Target: the DUF6318 domain-containing protein from Mumia flava.

Target sequence: MPAAAQEQTAEGAAAFVKYWYRLQAHAATTGDTSGLTRASLKNCDPCSLLVDRLNEIYAAGGYYESFPWRPQIVGAKPERKYFVVLTEVSTDSYKFRESSSEPVITVKPKTRHHLFRLRFGTNGWRMLLIANQTRPSA

Starting nanobody, numbered sequentially along the chain: EVQLVESGGGLVQPGGSLRLSCAASGGITSSSQLGWFRQAPGKEREFVAAIKLSGSSPAYADSVKGRFTISADNSKNTAYLQMNSLKPEDTAVYYCAKLILKWADDWGQGTLVTVSS

Every structure here, and every gain or loss, is a computed prediction rather than a measurement.

## Step 1: Positions 31 and 57

Q: What do S31R in CDR1 and S57K in CDR2 do to the starting design?

A: The pair scores below it. The serines' hydrogen bonds to target Glu102 and Glu56 become salt bridges, as suits acidic partners. However, binder Lys52 loses its own bridge to Glu102, and binder Phe47 leaves target Leu49, which may offset the gains.

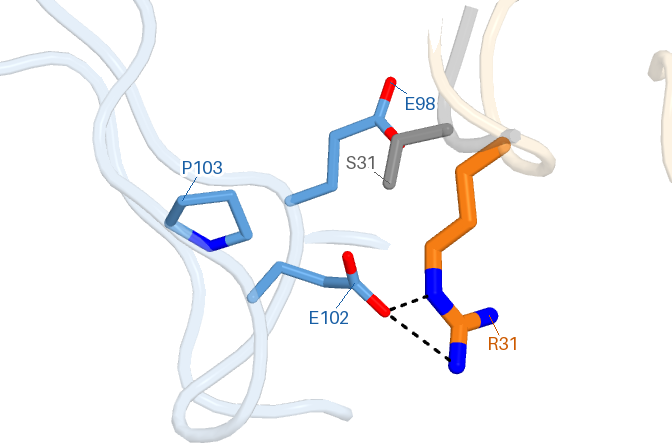
S31R near target Glu98, Glu102 and Pro103, with the old side chain gray, the new one orange and target residues blue. Throughout, dashed lines are the polar contacts of just the one model drawn; the text goes by what most predictions agree on, which may be fewer bonds.

## Step 2: Position 101

Q: How does L101I in CDR3 compare with the incumbent, the best design so far?

A: It is far inferior by the score. Leucine rests against a hydrophobic patch of target Leu50, Leu54, Tyr64 and Phe67. Isoleucine keeps all four and adds Arg53, so the contacts do not explain the drop; branching nearer the backbone may fit less comfortably.

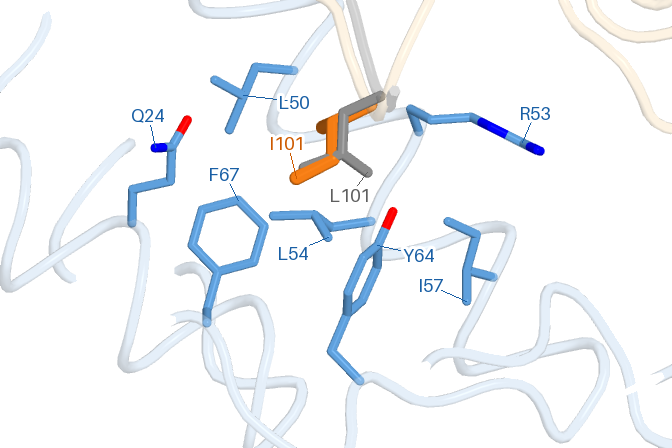
L101I among target Leu50, Arg53, Leu54, Tyr64 and Phe67.

## Step 3: Positions 52 and 103

Q: What follows from K52Y in CDR2 with W103E in CDR3?

A: The variant underperforms badly in silico and cannot be placed reliably on the target. Binder Lys52 had bridged to target Glu98 and Glu102. Binder Trp103 had nestled among target Trp20, Trp69, His114, Phe116, Ile130 and Ala131, hydrogen bonding to Gln24. Losing the bridges or putting an acid in that largely nonpolar pocket could each be costly.

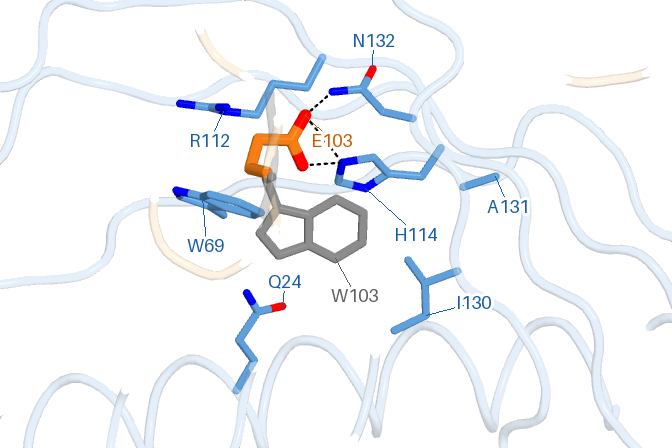
W103E beside target Gln24, Trp69, His114 and Ile130.

## Step 4: Positions 52 and 104

Q: How do K52S and the CDR3 substitution A104S fare?

A: They score far below the incumbent, with no dependable binding geometry. Serine cannot replace the salt bridges of binder Lys52, while binder Ala104 had bonded to target Asn132 through its backbone. Neither substitution can be blamed alone.

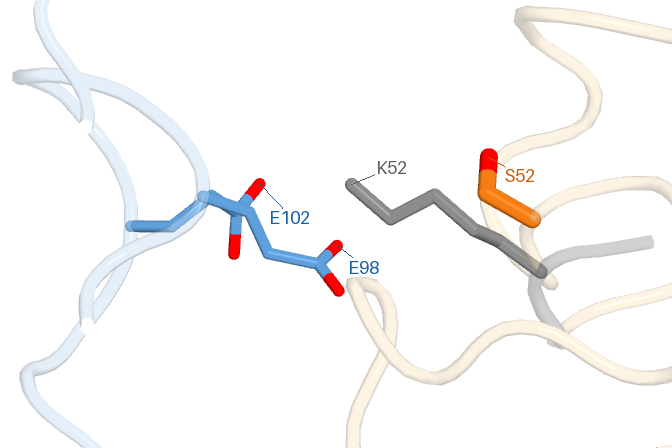
K52S near target Glu98 and Glu102.

## Step 5: Positions 52 and 101

Q: What if K52Y is paired with L101E?

A: This design is much inferior by the score, and its placement is uncertain. It removes the lysine's positive charge and brings an acid to the target's Leu50, Leu54, Tyr64 and Phe67 patch, where burying a charge would probably be unfavorable.

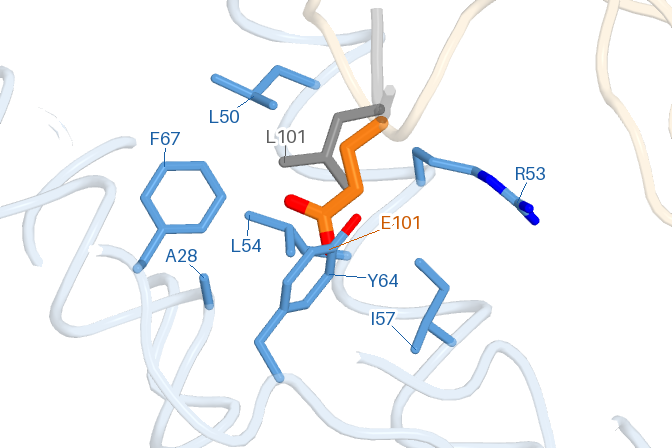
L101E laid onto the earlier design's pose, near target Leu50, Leu54, Tyr64 and Phe67.

## Step 6: Position 102

Q: What is the effect of K102I in CDR3?

A: It outperforms the incumbent in silico and is carried forward. Lysine lay against target Leu49 and the like-charged Arg53. Isoleucine contacts target Pro46, Leu49, Leu50 and Ile130, and its backbone hydrogen bonds to Asn132. A nonpolar side chain appears to suit this surface better, even though binder Ser31 and Lys52 lose their links to target Glu102.

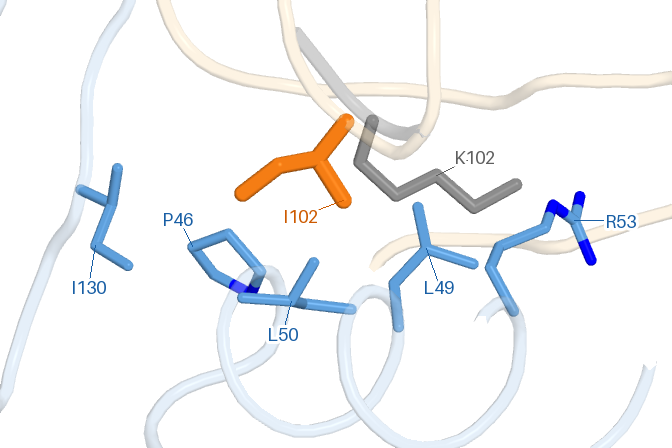
K102I among target Pro46, Leu49, Leu50, Arg53 and Ile130.

## Step 7: Position 101

Q: How does L101K fare on the new incumbent?

A: It scores far lower. Lysine still touches target Leu50 and Leu54 and hydrogen bonds to Tyr64, but it loses Phe67 and lies against Arg53. The new bond probably cannot pay for a positive charge in a greasy site beside an arginine.

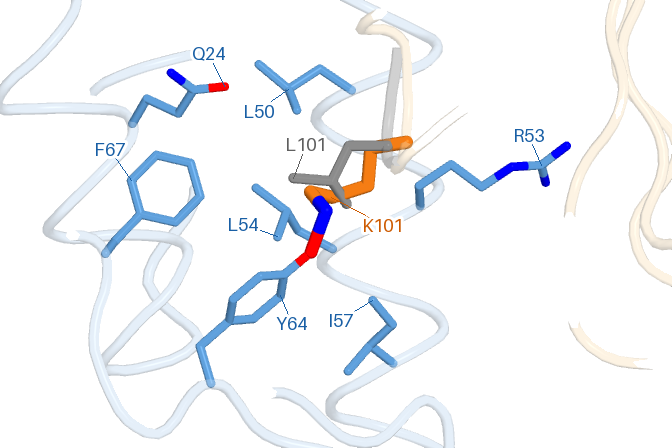
L101K among target Leu50, Arg53, Leu54, Tyr64 and Phe67.

## Step 8: Positions 50, 100 and 104

Q: What comes of A50P in CDR2 with I100P and A104V in CDR3?

A: The trio underperforms heavily in silico, leaving no trustworthy model of the complex. Binder Ala50 had grazed target Arg53, binder Ile100 had rested on target Phe96 and Val107, and binder Ala104 had met target Asn132. The prolines may distort the backbone, but the three effects cannot be separated here.

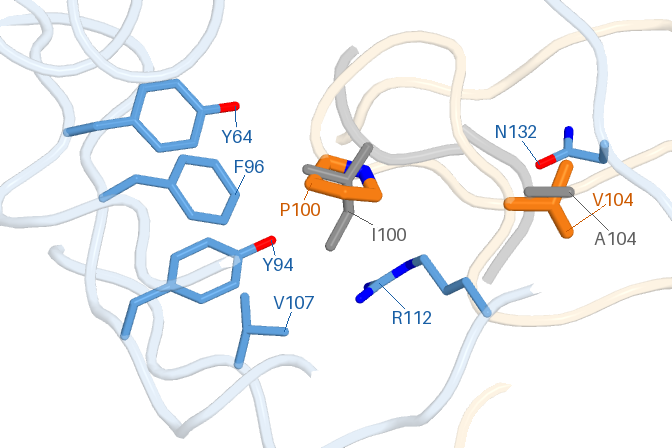
I100P and A104V near target Phe96, Val107 and Asn132.

## Step 9: Position 104

Q: What does A104Q do alone?

A: It is far inferior by the score. Glutamine retains alanine's backbone bond to target Asn132 but not its packing there. Binder Ile102 also loses target Pro46 and its own bond to Asn132, suggesting that the substitution shifts the loop.

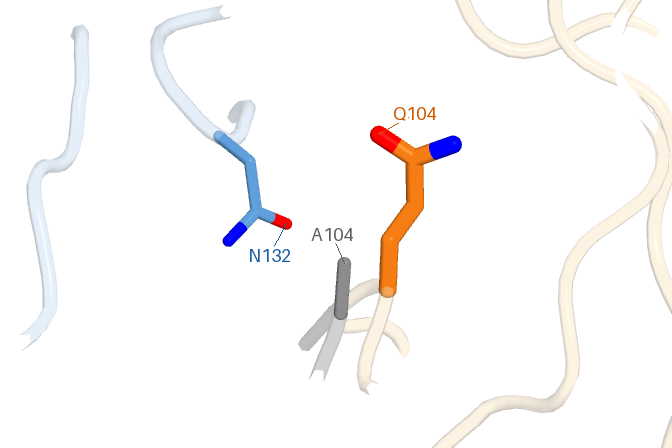
A104Q beside target Asn132.

## Step 10: Positions 101 and 102

Q: How does L101Y combine with I102A?

A: Together they score far below the incumbent. Tyrosine keeps leucine's partners and adds target Arg53. Alanine holds only target Leu49 and Leu50, giving up Pro46, Ile130 and the bond to Asn132. That loss is a plausible cause, though the bulkier tyrosine may contribute.

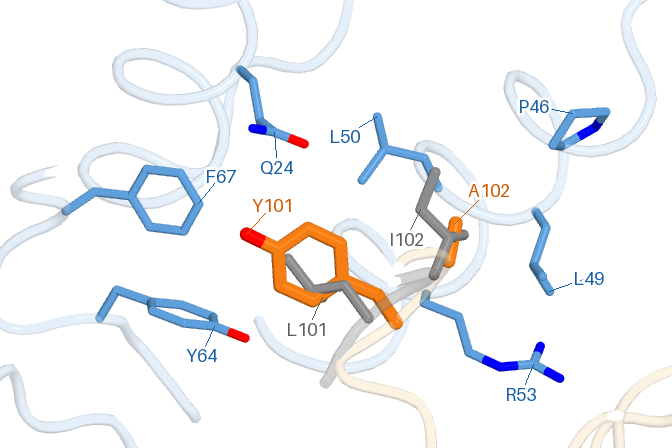
L101Y and I102A near target Pro46, Leu49, Leu50, Tyr64 and Phe67.

## Step 11: Position 100

Q: What happens with I100P by itself?

A: It underperforms by a wide margin in silico, and no reliable pose emerges. Proline replaces the side chain that covered target Phe96 and Val107, removes a backbone hydrogen bond donor and probably constrains CDR3 awkwardly. This substitution could alone account for step 8, without clearing the other two.

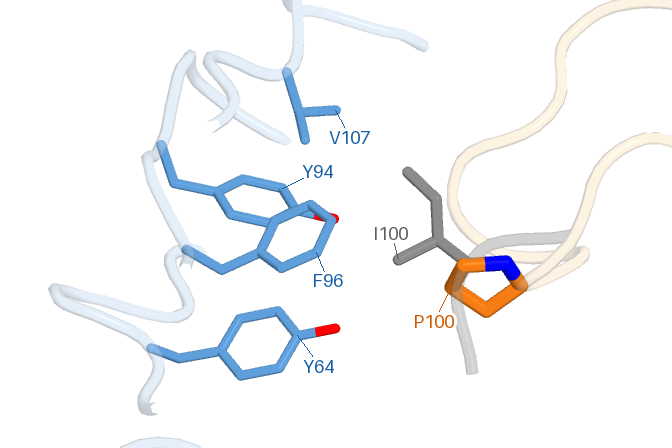
I100P laid onto the earlier design's pose, near target Tyr64, Tyr94, Phe96 and Val107.

## Step 12: Positions 100 and 102

Q: What do I100F and I102F bring?

A: The result is inferior by the score. Binder Phe100 extends beyond target Phe96 and Val107 to Tyr64, Phe67, Trp69 and Tyr94. Binder Phe102, however, touches only target Leu49 and Arg53, and binder Lys52 loses its bridge to target Glu98. These losses may outweigh the extra aromatic packing.

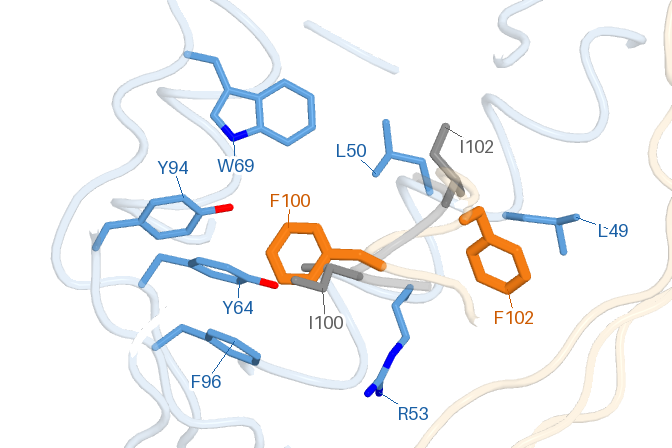
I100F and I102F near target Leu49, Arg53, Tyr64, Trp69, Tyr94 and Phe96.

## Step 13: Position 104

Q: Where does A104Y stand?

A: It scores below the incumbent, though less severely than glutamine. Tyrosine preserves both the bond to target Asn132 and the packing on it. Yet binder Ile102 again loses target Pro46 and Asn132, so the cost may lie in disturbing this neighbor.

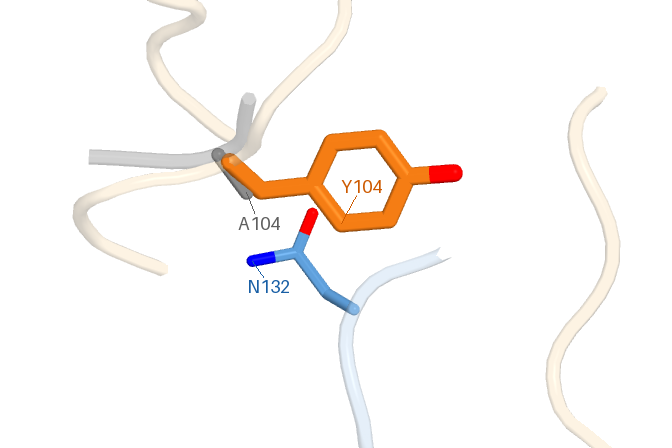
A104Y beside target Asn132.

## Step 14: Positions 50, 57 and 103

Q: What results from A50D, S57R and W103H together?

A: The combination is superior by the score and becomes the incumbent. Binder Asp50 forms a salt bridge with target Arg53, which alanine hardly reached. Binder Arg57 trades serine's hydrogen bonds for packing and a salt bridge with target Glu56. Binder His103 bonds to target Gln24 and His114 but leaves Trp20, Phe116 and Ile130. The charge pairs may be compensating for an emptier pocket, although this step cannot apportion credit.

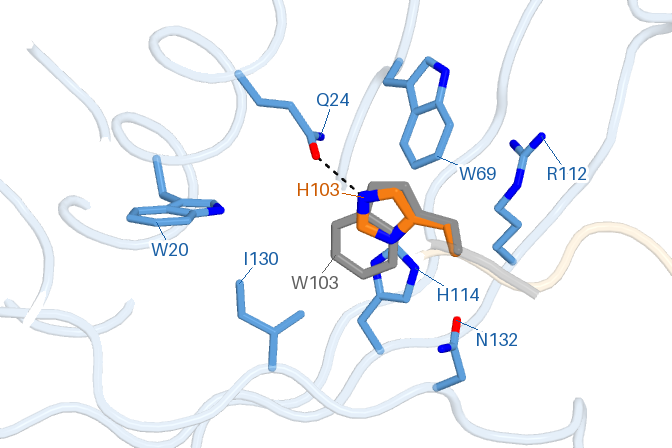
W103H among target Trp20, Gln24, Trp69, His114 and Ile130.

## Step 15: Positions 31, 50 and 104

Q: How do S31Q, D50S and A104T perform?

A: They score far below the incumbent. Binder Ser50 has no stable partner, so the bridge to target Arg53 disappears. Binder Gln31 touches target Pro103, where serine had only brushed Glu98 and Glu102, and binder Thr104 keeps alanine's contacts with target Asn132. The missing bridge is a likely contributor, but perhaps not the only one.

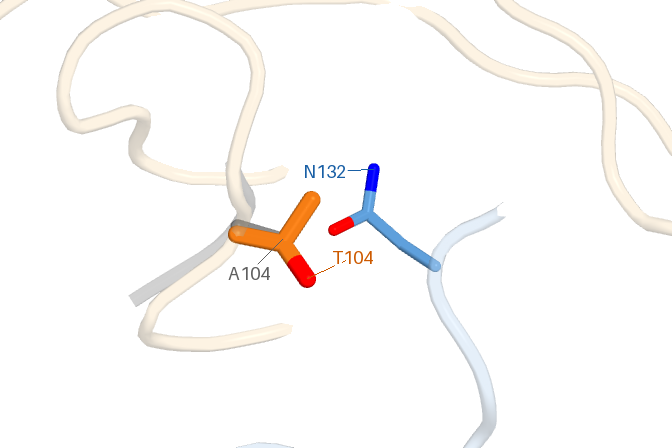
A104T beside target Asn132.

## Step 16: Position 50

Q: What does the reversion D50A show?

A: It underperforms in silico. The bridge to target Arg53 gives way to a glancing contact, and the backbone of binder Leu101 loses its bond to that arginine. Binder Gln33 picks up Arg53, apparently without making up the difference. This isolates Asp50 as helpful, probably through charge pairing.

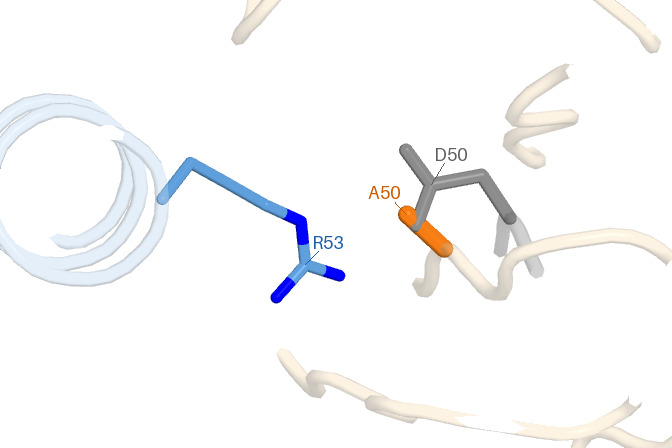
D50A beside target Arg53.

## Step 17: Positions 103 and 105

Q: What about H103W with D105E in CDR3?

A: The pair outperforms the incumbent in silico and is kept. Tryptophan gives up histidine's bond to target His114 but regains Trp20, Phe116 and Ile130 while still bonding to Gln24. Binder Glu105 keeps aspartate's backbone bond to target Lys110 and bridge to Arg112, losing the packing on Lys110. Refilling the pocket is the likelier explanation, though neither substitution is tested alone.

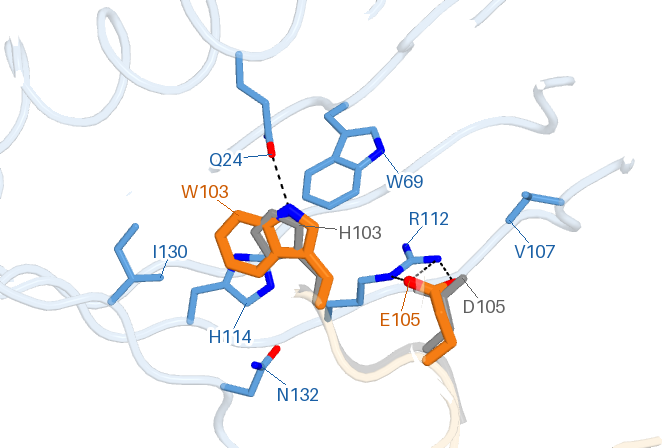
H103W and D105E near target Gln24, Trp69, Arg112, His114 and Ile130.

## What the predictions favor

The best design carries A50D, S57R, K102I and D105E. It scores far above the start, with a confidently modelled interface.

Final sequence: EVQLVESGGGLVQPGGSLRLSCAASGGITSSSQLGWFRQAPGKEREFVADIKLSGSRPAYADSVKGRFTISADNSKNTAYLQMNSLKPEDTAVYYCAKLILIWAEDWGQGTLVTVSS

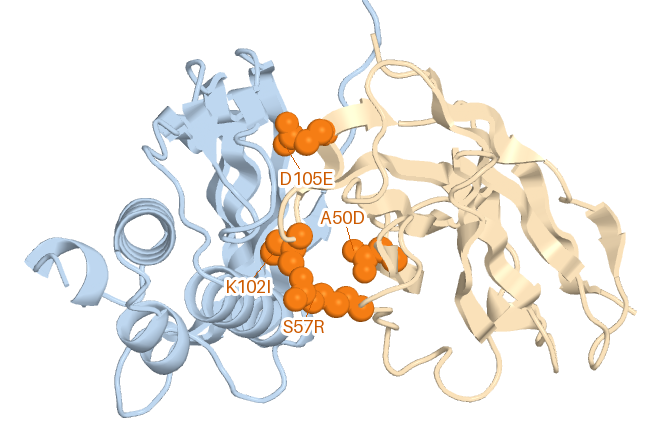
The final complex, with the target pale blue, the binder pale orange and side chains that differ from the start as orange spheres.

The predictions favor a hydrophobic CDR3 core. Binder Ile100 covers target Tyr64, Phe96 and Val107; Leu101 fits the target's Leu50, Leu54, Tyr64 and Phe67 patch; Ile102 spans target Pro46, Leu49, Leu50 and Ile130; and Trp103 fills the aromatic pocket beside target Gln24. Alanine is preferred at binder position 104, where the backbone bonds to target Asn132.

Complementary charges surround this core. Binder Asp50, Lys52 and Arg57 pair with target Arg53, Glu98 and Glu56, respectively, and binder Glu44, Glu105 and Asp106 with target Arg117, Arg112 and Lys110. Of these, only Asp50 has its benefit isolated.

The modelling argues against proline at binder position 100, charge or even isoleucine at 101, lysine at 102, and glutamine or tyrosine at 104. Replacing binder Lys52 also looks risky, though it is only tried in combination. Extra contacts alone do not ensure better predicted binding, particularly when a neighbor loses its own.